Side-chain changes in a minibinder against a ChsH2 C-terminal OB-fold protein

The target is a ChsH2 C-terminal OB-fold domain-containing protein from Bacillales, and the sequence used here may represent only one domain of it. The binding site lies mainly on its strands and adjoining loops, and mixes hydrophobic side chains with small polar ones. The binder is a helical miniprotein of 67 residues.

Target sequence: MAMVQVYECTQCEKKFAQQKWICPKCKNTEFHIKEVSGEGKVFSFTTIHVSSQEFSHLTPYSVALVDLQDGVRLTGRIMEKVEINDKVKCISNEDNTFVFEKISGIAGN

Starting design: SNYFDFYEEMGREFFGNPLLAEAFASEVIRMEEKKGRKLTRAEVKQAMKDFARKMGQPPEEVDDFFQ

Predicted complex (target, then binder):
């Protein structure tokens, strides 16, 4: 479950988490879907202690920027305490919301 | 009895991402809880700029949003 679908510009190969109509780098209009590893590292995060009523039963949790190995940066939810540079993997992408969990037993050394 | 929904809607308008909106609202509410008062408009603007910088969004665009 550690694969993520991204949109890759057919001209400059820049990858995006969300569909684009025009590549912001090179103005190309054609993209193809590519599956990339959903493993990455936490670039930045914030801890959610107070949330909407829908998610209040899940606090505390983290909203993080995760840098995937292929260079795509995703925003996702992590339901556990994290630190910058923690290794994580994508476990869900329902309703365009990425969820990550820490990769256990493999220290980032 | 707090302004979470108000700040979440503000975050949705600027960031366009529901997770970022949620996180922004959470940070502002935490700041208000620590201060024991509601943030001023200027403090909310600064909080949005600081949050934008942390989360890879353009903080300079916050000034236009708060016109």
């Amino acid at each position: 479950m550690a694969m993520v679908q991204v949109y890759e510009c057919t001209q400059c190969e820049k990858k995006f988490a969300q569909q684009k109509w025009i590549c912001p780098k090179c103005k190309n209009t054609e993209f193809h879907i590519k599956e990339v590893s959903g493993e990455g590292k936490v670039f930045s995060f914030t801890t959610i202690h107070v949330s909407s009523q829908e998610f209040s039963h899940l606090t505390p949790y983290s909203v993080a920027l995760v840098d995937l190995q292929d260079g795509v940066r995703l925003t996702g939810r992590i339901m556990e305490k994290v630190e910058i540079n923690d290794k994580v993997k994508c476990i869900s992408n329902e309703d365009n919301t990425f969820v990550f969990e820490k990769i256990s037993g493999i220290a980032g050394n | 009895s707090n302004y979470f929904d108000f700040y979440e809607e503000m975050g949705r308008e600027f960031f366009g991402n529901p997770l970022l909106a949620e996180a922004f609202a959470s940070e502002v509410i935490r700041m208000e809880e620590k201060k024991g008062r509601k943030l001023t408009r200027a403090e909310v603007k600064q909080a949005m700029k600081d949050f934008a910088r942390k989360m890879g969004q353009p903080p300079e665009e916050v000034d236009d949003f708060f016109q």

In the starting design, the binder's second helix lies across the site, from target Thr75 and Arg77 at one end to His49 and Val50 at the other. The first and third helices supply further contacts. All structures and all shifts in binding described here come from computation, not from experiment. Each mutant is made from the best design so far and compared with it.

1. S26N/R30M alters the second helix, where binder Ser26 rests against target Ile48 and hydrogen-bonds to the Val50 backbone, and binder Arg30 lies against target His49. The mutant ranks higher, and both changes are kept. Asn26 retains the Ile48 contact and bonds to the target backbone at Thr47, His49 and Val50, while Met30 stays against His49. Binder Lys54 also gains a bond to the target Phe45 backbone. An amide, able to donate and accept hydrogen bonds, probably suits this exposed backbone, although the two changes are not tested separately.

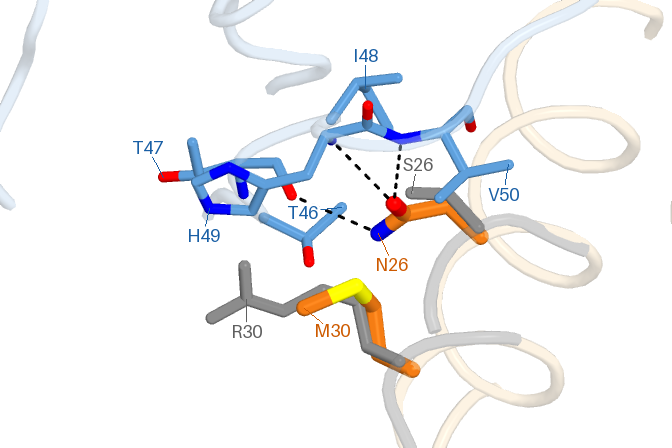
S26N/R30M beside target residues Thr46 to Val50, with old side chains in gray, new ones in orange and the target's residues in blue. Throughout, dashed lines are the polar contacts of just the one model drawn; the text goes by what most predictions agree on, which may be fewer bonds.

2. E22Q removes a charge from the second helix. Binder Glu22 hydrogen-bonds to target Tyr61, contacts Val63 and forms a salt bridge with Arg77. Predicted binding is much weaker, and the change is dropped. Gln22 keeps the Tyr61 bond and meets target Phe55, but a neutral amide cannot form the salt bridge. That loss is the likely cost, at least in the design as it stands.

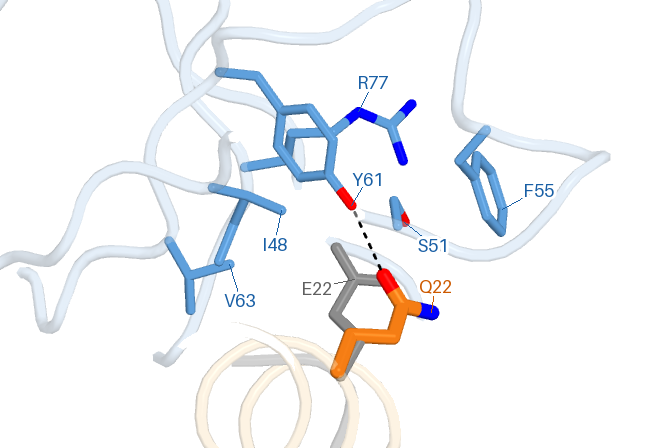
E22Q with target Phe55, Tyr61, Val63 and Arg77.

3. K54G removes a side chain from the third helix. Binder Lys54 lies against target Thr46 and bonds to the Phe45 backbone, while its own backbone bonds to target Ser44. The mutant is inferior by the score, so lysine stays. Gly54 only grazes target Phe43, Ser44 and Leu65, although binder Glu27 now reaches Thr46. The lost bonds and packing probably matter, and glycine may also loosen the helix.

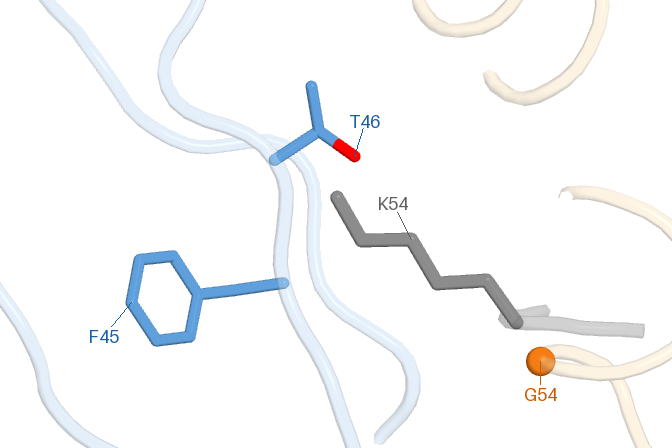
K54G beside target Phe45 and Thr46.

4. F4M replaces an aromatic ring in the first helix, where binder Phe4 covers target Val50, Ser51 and Ser52. The change is predicted to be strongly deleterious and is discarded. Met4 contacts only Ser51, and binder Lys54 loses its bond to the target Phe45 backbone. A broad, rigid ring seems to cover this loop better than a slender, flexible chain.

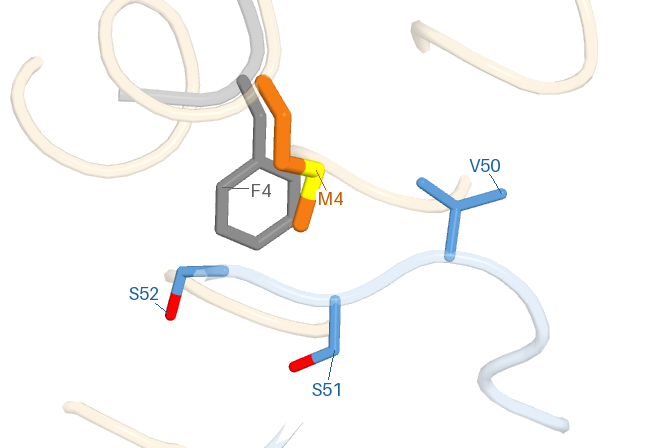
F4M at target Val50, Ser51 and Ser52.

5. N17T/M55V pairs a loop change with one in the third helix. Binder Asn17 brushes target Thr75, and binder Met55 rests on target Leu65. The mutant ranks about level and is not adopted. Thr17 grazes target Gln18, and Val55 preserves the Leu65 contact. Binder Ala23 and Glu27 settle against target Thr46, though Glu27 loses a hydrogen bond to it. A smaller hydrophobic residue may suffice beside Leu65 here, unless the two changes offset each other.

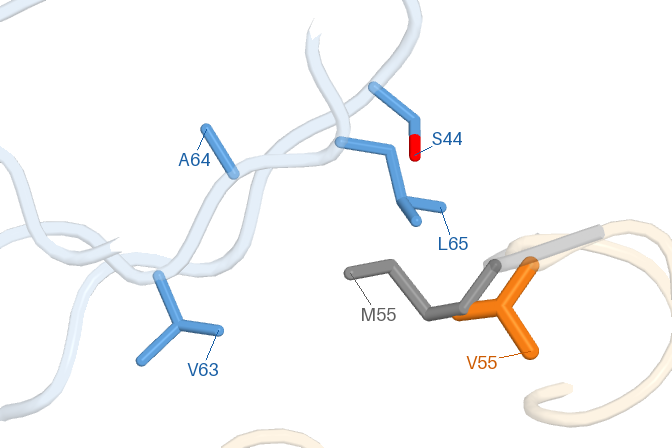
M55V with target Ser44, Val63, Ala64 and Leu65.

6. N17D puts a negative charge on the same binder loop, where Asn17 has only a marginal contact with target Thr75. Predicted binding is stronger, and the mutant becomes the best design so far. Asp17 sits against Thr75 and hydrogen-bonds to it. A carboxylate is a good acceptor for a threonine hydroxyl, which plausibly explains the gain without any increase in size.

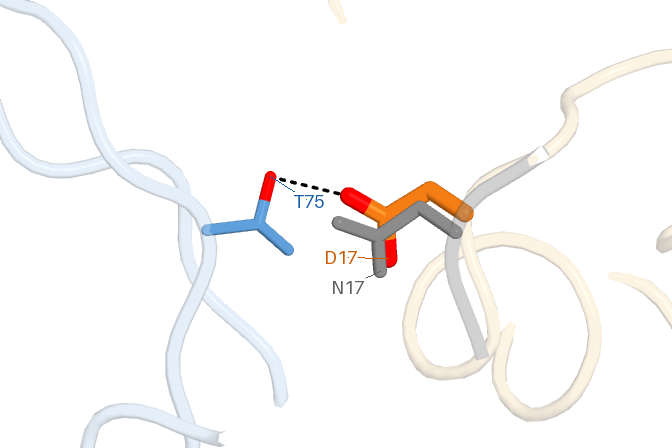
N17D beside target Thr75.

7. F51L shrinks a hydrophobic residue in the third helix, where binder Phe51 scarcely reaches target Thr46. The mutant is superior by the score, and the change is carried forward. Leu51 has no lasting contact with the target, but binder Met30 now meets target Val50, and binder Met55 meets target Val63 and Ala64. The benefit therefore appears indirect, perhaps because a smaller side chain lets the helices settle more closely onto the site.

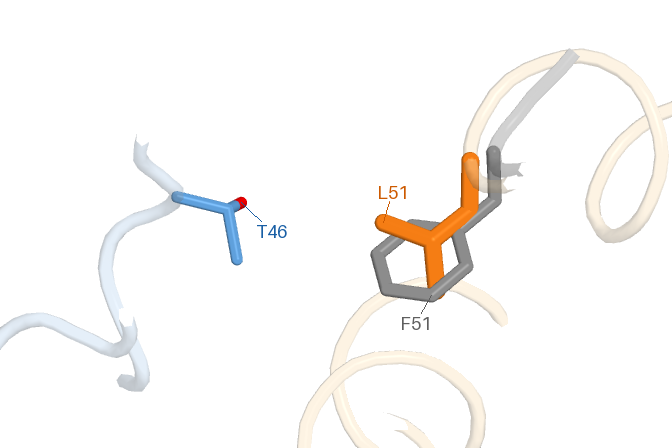
F51L near target Thr46.

8. L20R introduces a positive charge into the second helix, where binder Leu20 leans on target Thr75. The mutant ranks lower, and leucine is retained. Arg20 hydrogen-bonds to Thr75, but binder Asp17 loses its own bond to that residue, and binder Met55 loses contact with target Val63 and Ala64. One polar bond replaces another at the expense of hydrophobic packing, which is probably a poor exchange.

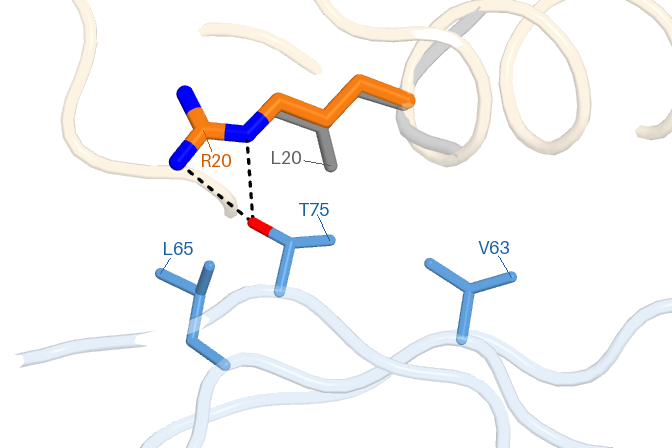
L20R with target Val63, Leu65 and Thr75.

9. E22A/N26D alters two polar residues of the second helix. Binder Glu22 engages target Tyr61 and Arg77, while binder Asn26 contacts target Ile48 and bonds to the backbone of Thr47, His49 and Val50. Predicted binding is far weaker, and neither change is kept. Ala22 merely brushes Ile48, and Asp26 loses the Thr47 bond while keeping the others. The contact of binder Met30 with target Val50 and the bond of binder Lys54 to target Phase45 also disappear. Either change could be responsible, since alanine has no polar group and aspartate lacks the amide's hydrogen-bond donor.

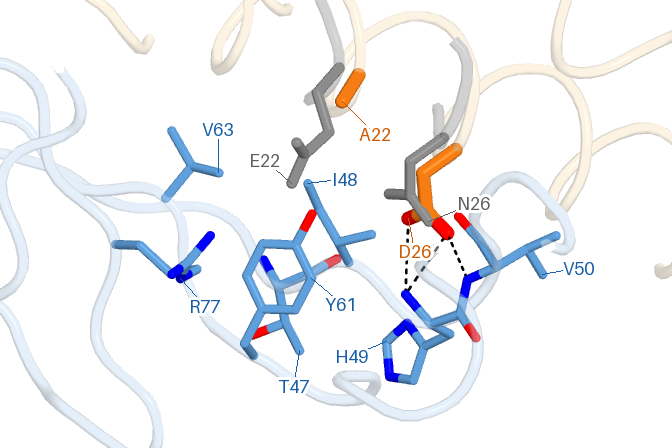
E22A/N26D with target residues Thr47 to Val50, Tyr61 and Arg77.

10. F6Y/E22Q/Q57L spans the first helix, the second helix and a loop. Binder Phe6 and Gln57 make no persistent target contact, whereas Glu22 bonds to target Tyr61 and pairs with Arg77. The combination is predicted to be beneficial, and all three changes are kept. Tyr6 stays off the target, Gln22 meets target Phe55 and keeps the Tyr61 bond, and Leu57 reaches target Leu65. Binder Met55 gains a backbone bond to target Ser44 and contact with Thr46, while binder Asp17 loses its bond to Thr75 and binder Lys54 its bonds to Ser44 and Phe45. Because E22Q alone ranks far lower in an earlier design, its effect seems to depend on context. New hydrophobic packing may outweigh the lost salt bridge, but no single change can be credited.

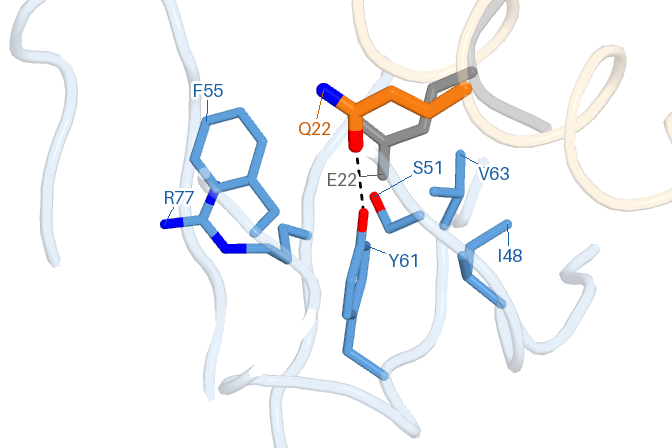
E22Q with target Ile48, Phe55, Tyr61 and Arg77.

11. E33R reverses a charge in the second helix, where binder Glu33 only skims target Val50. The change is predicted to be neutral and is left out. Arg33 skims the same valine, which offers neither charge a partner, so the position probably contributes little.

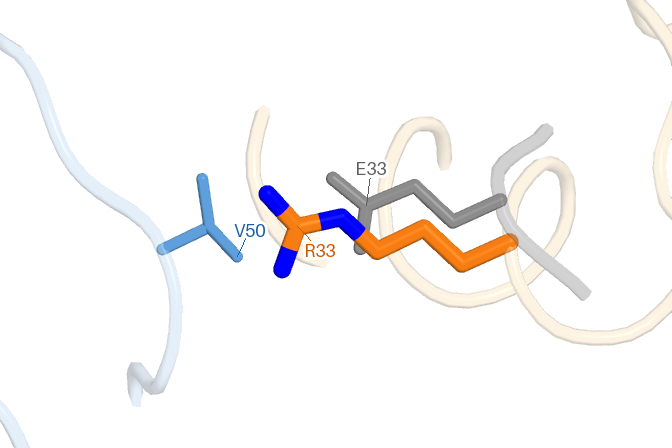
E33R near target Val50.

12. E33R/E60D combines that reversal near target Val50 with a shorter acid in the fourth helix, where binder Glu60 has no stable target contact. The score is about the same, and the best design so far stands. Arg33 again grazes Val50, and Asp60 remains off the interface, consistent with both positions being peripheral.

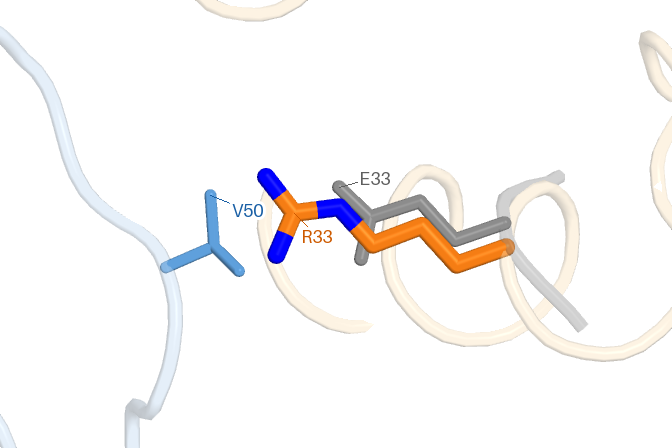
E33R in the double mutant, near target Val50.

13. E13H exchanges an acid for an imidazole in the first helix, where binder Glu13 does not engage the target. Predicted binding is essentially unchanged, and the change is not taken up. His13 finds no partner either, presumably because it lies too far from the site.

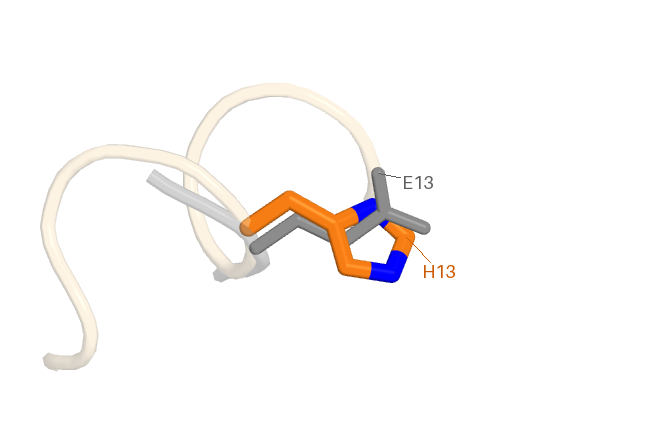
E13H, with no target residue close enough to be drawn.

14. A23Q enlarges a residue in the second helix, where binder Ala23 lightly touches target Thr46 and Ile48. The mutant ranks far lower, so alanine remains. Gln23 presses against Thr46, but binder Asn26 loses its bonds to the target His49 and Val50 backbone, and binder Ile29 loses contact with Val50. The longer side chain probably acts as a wedge that holds the helix off the loop.

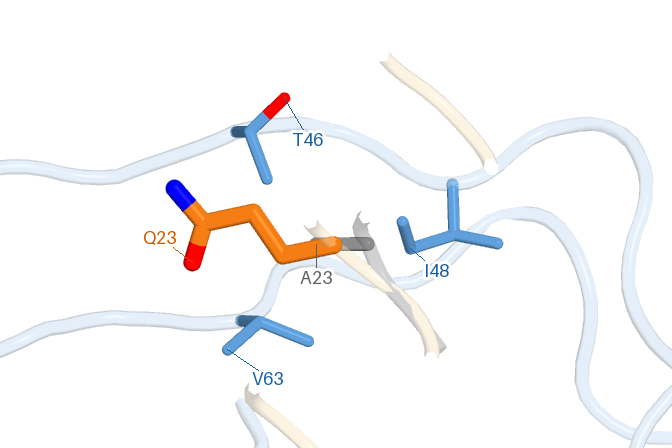
A23Q with target Thr46, Ile48 and Val63.

15. D5N neutralizes a charge in the first helix, where binder Asp5 lies just within reach of target Ser52. The mutant is neither superior nor inferior by the score and is set aside. Asn5 makes the same faint contact, which suggests that the charge matters little here.

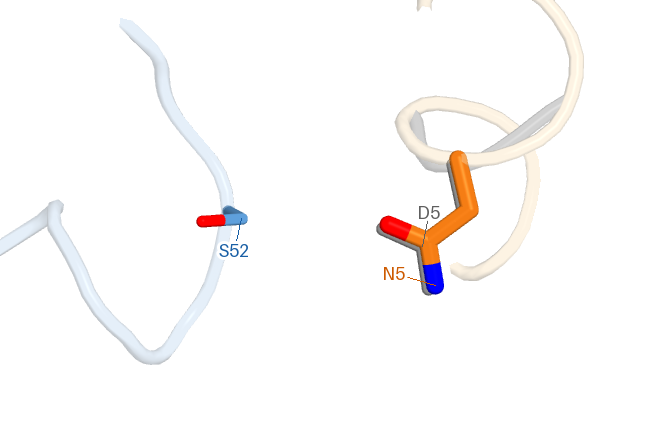
D5N near target Ser52.

16. L19F/E27V/K54R involves the second and third helices. Binder Leu19 nestles among target Val63, Thr75, Gly76, Arg77 and Thr97, binder Glu27 has no regular target contact, and binder Lys54 touches and hydrogen-bonds to target Thr46. The set is predicted to be strongly deleterious and is rejected. Phe19 has the same neighbours as leucine, Val27 stays off the target, and Arg54 trades Thr46 for a bond to the target Phe45 backbone. The contacts do not clearly explain so large a drop. A ring may fit poorly at position 19, but valine's low helix propensity or the loss of Thr46 could also contribute.

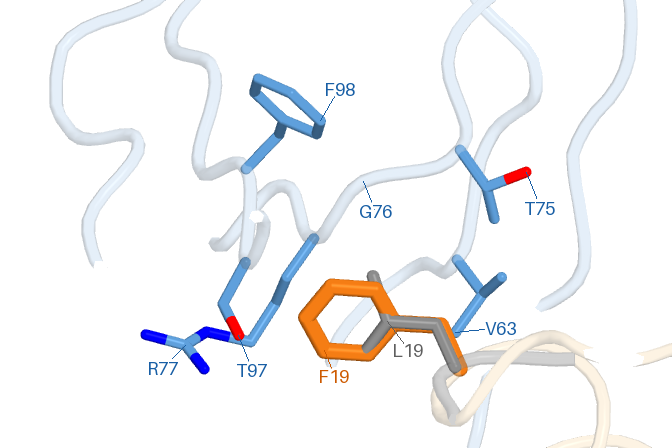
L19F among target Val63, Thr75, Gly76, Arg77, Thr97 and Phe98.

17. F4Q/L19Y/G56S changes binder Phe4, which covers the target loop from Val50 to Ser52, binder Leu19, which sits between target Val63 and Thr97, and binder Gly56, a loop residue that grazes target Phe43 and Arg73. Predicted binding is much weaker, and the changes are discarded. Gln4 leaves the target, Tyr19 keeps leucine's neighbours, and Ser56 meets Phe43. Binder Leu51 reaches target Thr46, but binder Leu20, Asn26 and Ile29 lose their links to target Thr75, His49 and Val50, respectively. Losing the ring at position 4 is a likely cause, given the result for F4M, and tyrosine may add crowding.

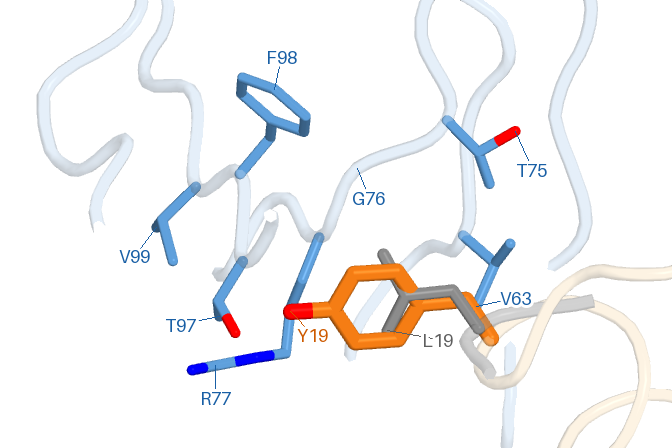
L19Y among target Val63, Thr75, Gly76, Arg77, Thr97 and Phe98.

The best design overall is the tenth mutant, which carries F6Y/N17D/E22Q/S26N/R30M/F51L/Q57L relative to the start. It ranks far higher than the starting design, and its interface is predicted with confidence.

Final design: SNYFDYYEEMGREFFGDPLLAQAFANEVIMMEEKKGRKLTRAEVKQAMKDLARKMGLPPEEVDDFFQ

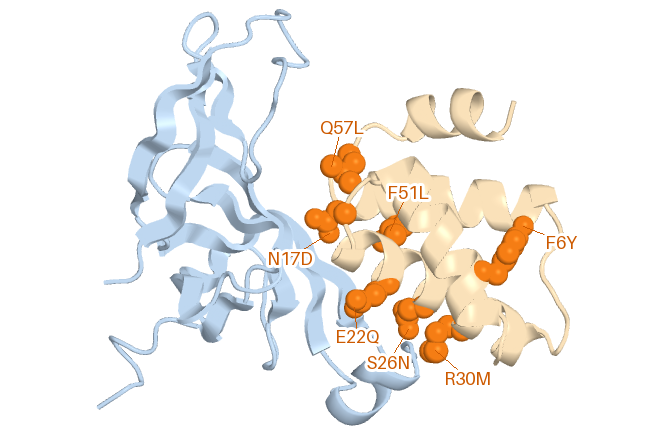
The whole final complex, with the target in pale blue, the binder in pale orange and the side chains that differ from the start as orange spheres.

The predictions favor a binder whose second helix lies close along the site. At the target loop from His49 to Ser52, they favor an aromatic ring at binder position 4, an amide at 26 to bond with the backbone, and hydrophobic side chains at 29 and 30. Around target Thr75, they favor leucine at binder positions 19 and 20 and aspartate at 17, although its hydrogen bond does not persist in the final design. Binder position 22 is best given a polar group that reaches target Tyr61: glutamate also pairs with Arg77, while glutamine ranks well only in combination with other changes. Beside target Ser44, Thr46 and Leu65, the favored arrangement is lysine at binder position 54 and hydrophobic residues at 55 and 57, with leucine preferred to phenylalanine at 51.

The predictions argue against losing the ring at binder position 4, enlarging Ala23, placing arginine at 20 or removing the side chain at 54. Aromatic residues at 19 and aspartate at 26 are also suspect, though they appear only alongside other changes. The substitutions tried at the peripheral binder positions 5, 13, 33 and 60 make little difference to predicted binding.